The target is a SnoaL-like domain-containing protein from Pseudomonadota: MMPNPSLDLEDRLAIQDLLFRYARAADTRDVAAFAGCFRPGRVHITGPGFEVRDAQQNIDTLASMFEWTMHKVHNHEYTVRDAQAQGYCYCVATHVKREQGRRVKIDWHIRYEDELVRADGAWRFVRRHLDVGLIETLPLD

The starting binder is a nanobody (VHH): EVQLVESGGGVVQPGGSLRLSCVASRITLGTLGAAWYRQTPGNQRDWLATIFSGGVTLYADSVKGRFTVSRDNAKNTVYLQMNSLRPEDTALYYCRDFLGKYWGQGTLVTVSS

The predicted pose of the binder on its target:
């Protein structure tokens, strides 16, 4: 039995848009847009040694630690069932900060493991888990 | 061939508790996730609870706080703990893995005084 291509395509595009909105919200420090990627009042991000349940806190942390970031999302795959989805997304999250007056670039090579729900016409994260495989640091100056 | 088998249903008084089991063969529930549903005569199946492959749980508003989904990967089993049962919880209960296409026979829960 083959899935309905039109419905499958709409969900795939909508999920991809969510992944991009998350990345843009983080990189532009847009707290409202970032929170909007999650179920209302239910931000939940986990990773190595951390758990975040507050969009403002997460964005403030990024802003305080890094002068510039770019989340480069790629190679994603999700399975959709009954307005719910689970899957993964790869990301190279580039961070720039200053150490002793010099800029350094810190790249986190992340495999996001995601649980999603569609409610009120929109896909949102239930939880996003970061599996960090590699961290690279390079001088920029 | 049935890959998921529901059990644990029965007759219980209002306010009582039951634990339903969903046992899998030929598939590994821990890598797929699973969900619980129920159906009353003449109605469509209603989603109740999901446990995703990563262990995260999600509940329908009608059962939140009363029902708990969990799993035991060593037994390839997903559970639905139902507390504070009410007459409106009377239904045929089903489980289905995240990729599954077929419904089993279900397990009947009857809540009556």
């Amino acid at each position: 039995m083959m899935p309905n291509p039109s419905l499958d395509l709409e969900d795939r595009l909508a999920i991809q848009d969510l992944l991009f909105r998350y990345a843009r919200a983080a990189d532009t420090r847009d707290v409202a847009a970032f929170a909007g990627c999650f179920r209302p009042g239910r931000v939940h991000i986990t990773g190595p040694g951390f758990e975040v349940r507050d969009a403002q806190q997460n964005i403030d942390t990024l802003a305080s630690m890094f002068e510039w970031t770019m989340h480069k999302v790629h190679n994603h795959e999700y399975t959709v069932r009954d307005a719910q989805a689970q899957g993964y997304c790869y990301c190279v999250a580039t961070h720039v900060k200053r150490e002793q007056g010099r800029r350094v670039k810190i790249d986190w090579h992340i495999r996001y493991e995601d649980e999603l729900v569609r409610a009120d016409g929109a896909w949102r994260f239930v939880r996003r888990h970061l599996d960090v495989g590699l961290i690279e640091t390079l001088p920029l100056d | 061939e049935v890959q998921l088998v529901e059990s644990g249903g029965g007759v219980v008084q209002p306010g009582g508790s039951l634990r339903l089991s969903c046992v899998a063969s030929r598939i590994t529930l821990g890598t797929l996730g699973a969900a619980w549903y129920r159906q009353t005569p003449g109605n469509q199946r209603d989603w109740l609870a999901t446990i995703f492959s990563g262990g995260v749980t999600l509940y329908a508003d009608s059962v939140k706080g009363r029902f708990t989904v969990s799993r035991d990967n060593a037994k390839n089993t997903v559970y639905l703990q139902m507390n504070s049962l009410r007459p409106e919880d009377t239904a045929l209960y089903y489980c289905r893995d995240f990729l599954g296409k077929y419904w089993g026979q279900g397990t009947l829960v009857t809540v009556s005084s």

The site is a patch of strands carrying target T79, R81, Q84, A85, Q86, E113, E115, L116, V117, V126 and R127, along with loop residues R39, R42 and D82. The nanobody meets it mainly through CDR2 and CDR3. Numbering is sequential along each chain, with no antibody scheme. All structures and changes in binding here are computed, not measured.

The starting design is the first incumbent, and every mutation is in the binder.

How should F98I rank against the incumbent in binding the target?

Result: far below it, by prediction. In CDR3, F98 rests against target T79, R81, Q84, A85 and Q86. With isoleucine, no reliable complex emerges. A short, branched side chain probably cannot cover that stretch as a flat ring does.

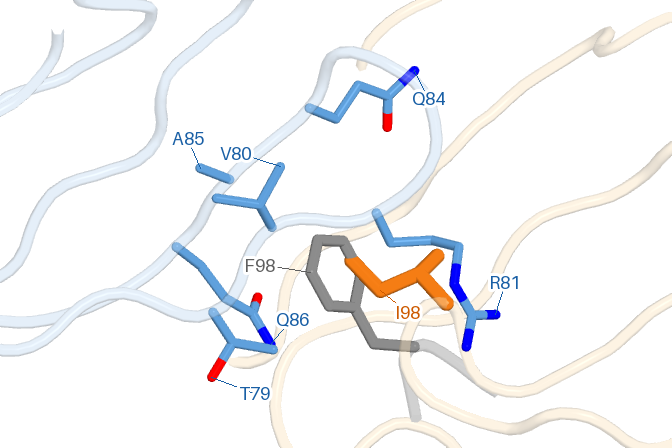
F98I beside target R81, Q84 and Q86, with the old side chain gray, the new one orange and target residues blue. Only one of the repeated predictions is pictured each time, with dashes for its possible hydrogen bonds; only those that persist from model to model count as bonds in the text.

Does L58Q+F98H+G100E affect how the nanobody binds?

Result: it seems to, as predicted binding weakens sharply. L58 in CDR2 lies against target Q84 and V117, while the backbone of G100 in CDR3 hydrogen-bonds to target R81. The candidate has no dependable placement. Making both L58 and F98 more polar may spoil the packing, but no single mutation can be blamed.

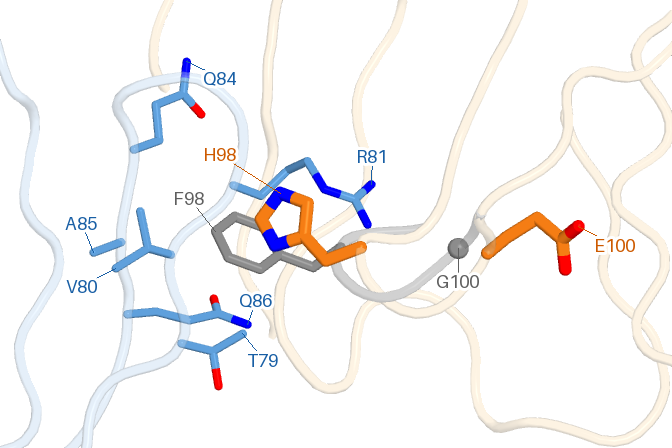
F98H and G100E with target T79, R81, Q84 and Q86.

With F52W, would the complex be more or less stable?

Result: much less stable in the model. F52 in CDR2 sits against target Q84, Q86 and E115, and the tryptophan version cannot be docked with confidence. The double ring may be too bulky for this spot.

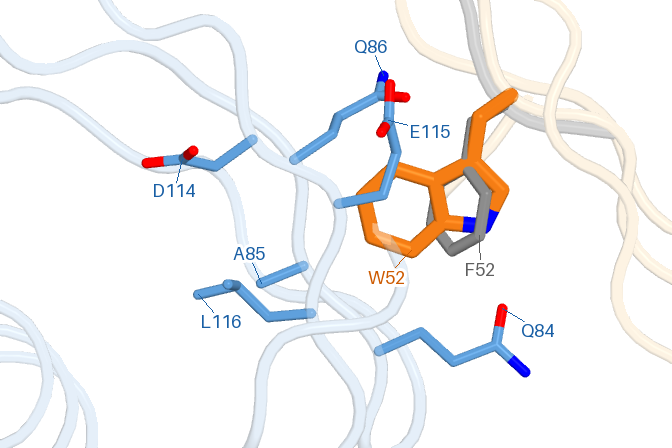
F52W with target Q84, Q86 and E115.

Where should F52L+V56Y+R96Y stand relative to the incumbent?

Result: far below it in predicted binding. Besides removing the F52 ring, this enlarges V56, which touches target E115 and R127. It also removes R96 from CDR3, where it forms a salt bridge with target D82 despite lying near the positive R81. The candidate finds no convincing fit, and any of these mutations could be responsible.

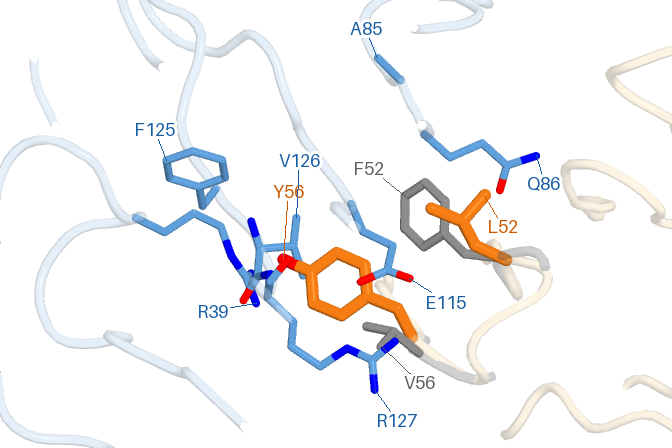
V56Y and F52L with target Q86, E115 and R127.

Does F52Y+L58G+F98W make a difference to binding?

Result: apparently so, with a large predicted loss. All three original side chains touch target Q84. The candidate enlarges both rings and strips away the leucine that also reaches target V117. Its position on the target is uncertain, so the separate effects cannot be read.

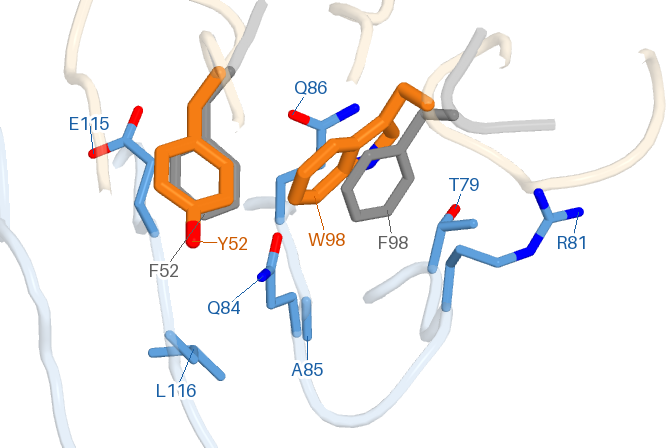
F98W and F52Y with target R81, Q84, Q86 and E115.

If T50W+F52Y+S53Y went in, would the complex gain or lose stability?

Result: it is expected to lose a great deal. In CDR2, T50 hydrogen-bonds to target Q84, and S53 bonds to target Q86 through both backbone and side chain. No trustworthy complex forms with the replacements. Large rings at these positions, flanking an enlarged residue 52, plausibly crowd a close polar fit.

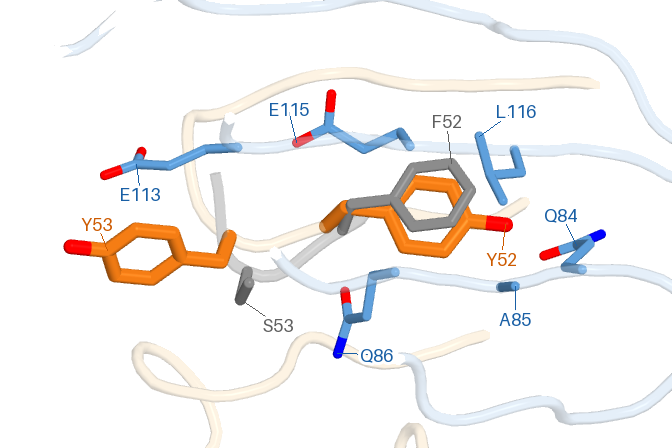
F52Y and S53Y with target Q84, Q86 and E115.

How should G54D rank against the incumbent?

Result: far below it, according to the prediction. G54 in CDR2 only grazes target E115 and R127, yet aspartate leaves the nanobody without a settled position. A likely reason is repulsion between the new negative charge and target E115 or nearby E113.

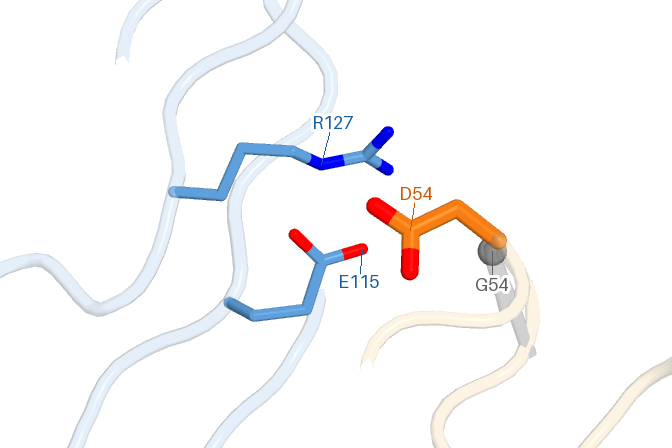
G54D with target E115 and R127.

Does G54R change how the nanobody binds?

Result: it seems to, and predicted binding improves. Where glycine made almost no contact, arginine lies against target E113 and forms a salt bridge with it. That apparently outweighs coming near the like charge of target R111. The contrast with aspartate suggests this position prefers positive charge. The G54R candidate becomes the incumbent.

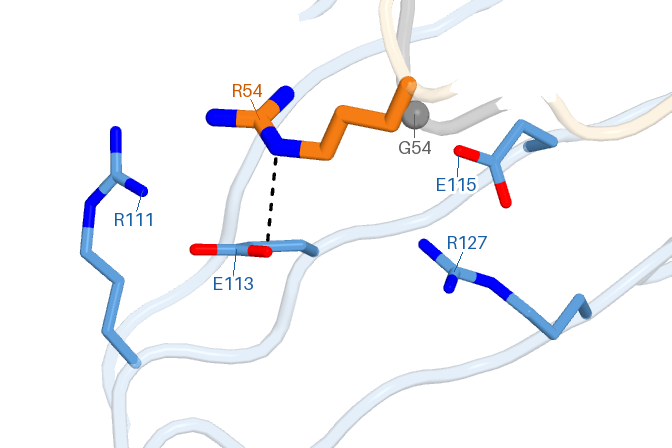
G54R with target R111, E113, E115 and R127.

With F98W, would the complex be more or less stable?

Result: more stable, as computed. Tryptophan keeps the packing partners of phenylalanine, adds target V80, and gains a hydrogen bond to target T79 and a backbone bond to R81. The backbone of binder D97 also bonds to R81, while the S53 side-chain bond to target Q86 and the R96 salt bridge drop out.

A broader ring able to donate a hydrogen bond seems to suit this polar surface. The earlier loss with F52Y+L58G+F98W may therefore have come from the other mutations, although that candidate also lacked R54. F98W is carried forward.

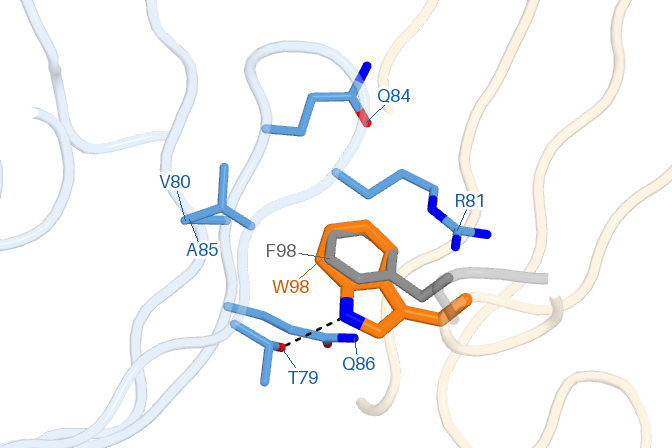
F98W with target T79, V80, R81, Q84, A85 and Q86.

Where should D97I stand relative to the incumbent?

Result: far below it in modelled binding. Isoleucine loses the backbone bond that D97 makes to target R81. Binder W98 also loses its bonds to target T79 and R81, and binder L32 its bond to target Q86, although the R96 salt bridge returns. Since the aspartate contacts the target through its backbone, its side chain may help indirectly by shaping CDR3.

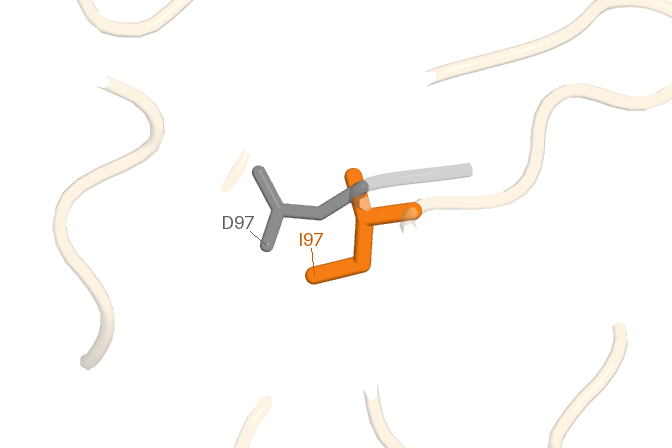
Close-up of D97I, with no target residue near enough to be drawn.

Does F52D have an effect on binding?

Result: it appears to, with a steep predicted decline. The ring against target Q84, Q86 and E115 is gone, and no credible arrangement remains. Aspartate offers little packing surface and would put negative charge beside E115. Together with F52W, this suggests that both size and chemistry matter here.

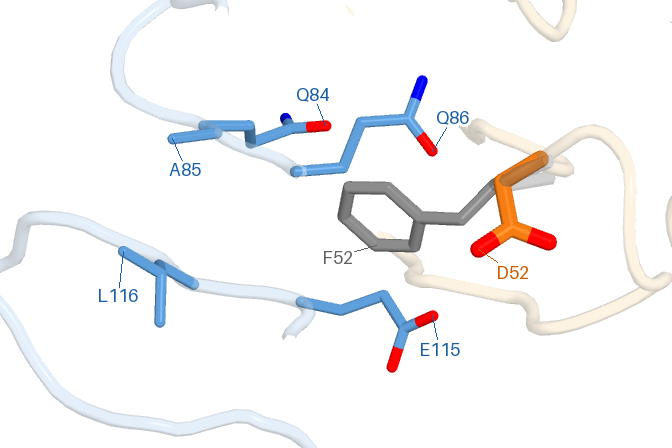
F52D with target Q84, Q86 and E115.

If W98L went in, would the complex gain or lose stability?

Result: the model has it losing a great deal. Tryptophan's broad packing and hydrogen bonds give way to a faint touch on target R81 and Q86, and the backbone bond from binder D97 to R81 disappears too. As with isoleucine, a smaller aliphatic side chain seems unable to replace the ring.

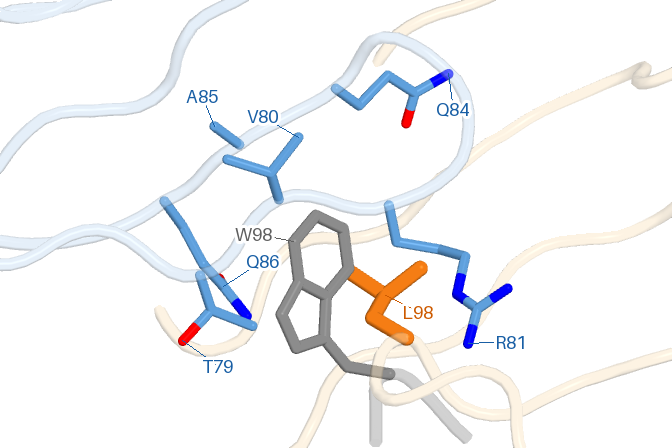
W98L with target T79, R81, Q84 and Q86.

How should L32R rank against the incumbent?

Result: below it, by prediction. L32 in CDR1 makes a backbone hydrogen bond to target Q86, whereas arginine hardly reaches that residue. The bonds from binder W98 to target T79 and binder D97 to target R81 also go, and the return of the R96 salt bridge does not compensate. The long, charged side chain may shift how the loops sit.

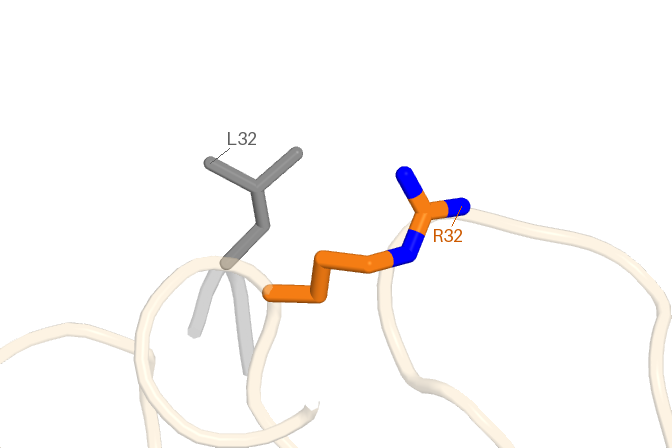
Close-up of L32R, with no target residue near enough to be drawn.

Does L32S+S53K+L99Y affect how the nanobody binds?

Result: it seems to, as computed binding strengthens. S32 and K53 preserve the backbone bonds to target Q86. In CDR3, L99 only brushed target T79 and R81, while tyrosine settles against T79. That added packing could explain the gain, but no candidate isolates it. All three mutations pass into the new incumbent.

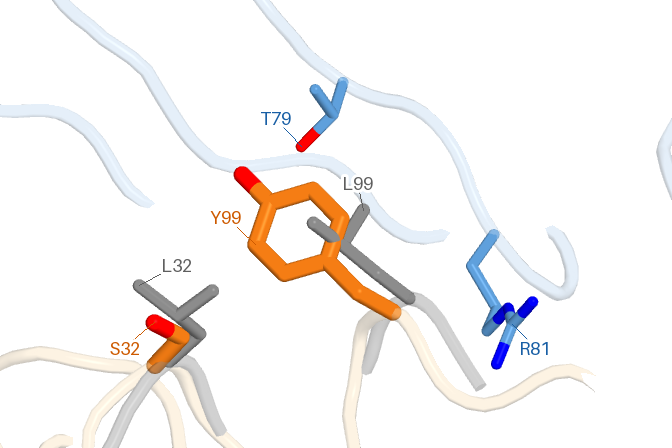
L99Y and L32S with target T79 and R81.

With T50S+D97Y+Y99T, would the complex be more or less stable?

Result: it is predicted to be much less stable. S50 still bonds to target Q84 and the Y97 backbone to target R81, but T99 makes no lasting contact where tyrosine met target T79. CDR2 contacts also shift: binder K53 trades its backbone bond to target Q86 for a salt bridge with E113, and binder V56 leaves target E115 and R127. The losses apparently outweigh the gains, though their source cannot be assigned to one mutation.

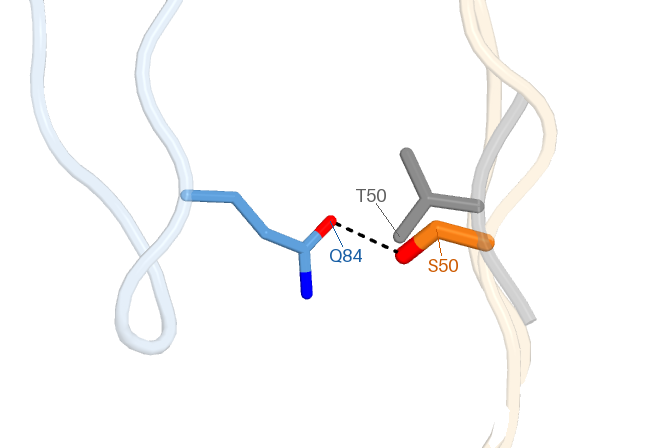
T50S with target Q84.

The best design overall carries L32S+S53K+G54R+F98W+L99Y. It is predicted to bind far better than the start, with a confidently modelled interface.

Its sequence is: EVQLVESGGGVVQPGGSLRLSCVASRITLGTSGAAWYRQTPGNQRDWLATIFKRGVTLYADSVKGRFTVSRDNAKNTVYLQMNSLRPEDTALYYCRDWYGKYWGQGTLVTVSS

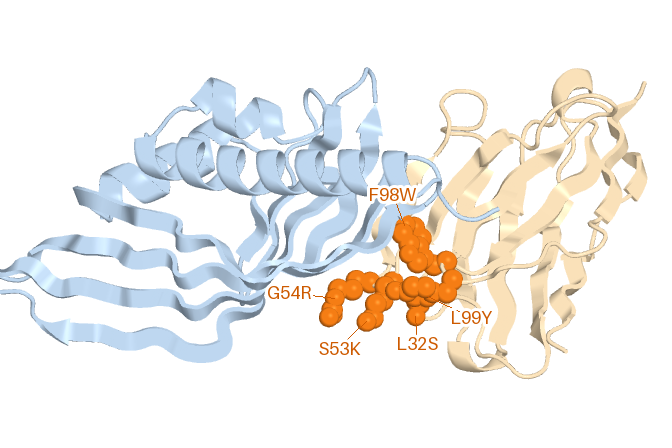
The whole final complex, with the target pale blue, the binder pale orange and the side chains that differ from the start as orange spheres.

What does this target want from a binder?

The predictions favor aromatic rings across the strand surface around target Q84 and Q86. Binder position 98 does best with tryptophan, which packs broadly and hydrogen-bonds to target T79. Position 52 does best with phenylalanine, and position 54 with arginine reaching target E113. Tyrosine at 99 adds packing on T79, though its benefit is seen only in combination.

Around these, the favored design keeps backbone bonds from binder 32 and 53 to target Q86, and from binder 97, 98 and 100 to target R81. Binder T50 bonds to target Q84, binder Y37 and R96 engage target D82, and binder W47, V56 and L58 supply further packing.

The predictions argue against isoleucine or leucine at 98, tryptophan or aspartate at 52, aspartate at 54, isoleucine at 97 and arginine at 32. The cases at 32 and 97 suggest that a side chain can matter even where only the backbone bonds to the target.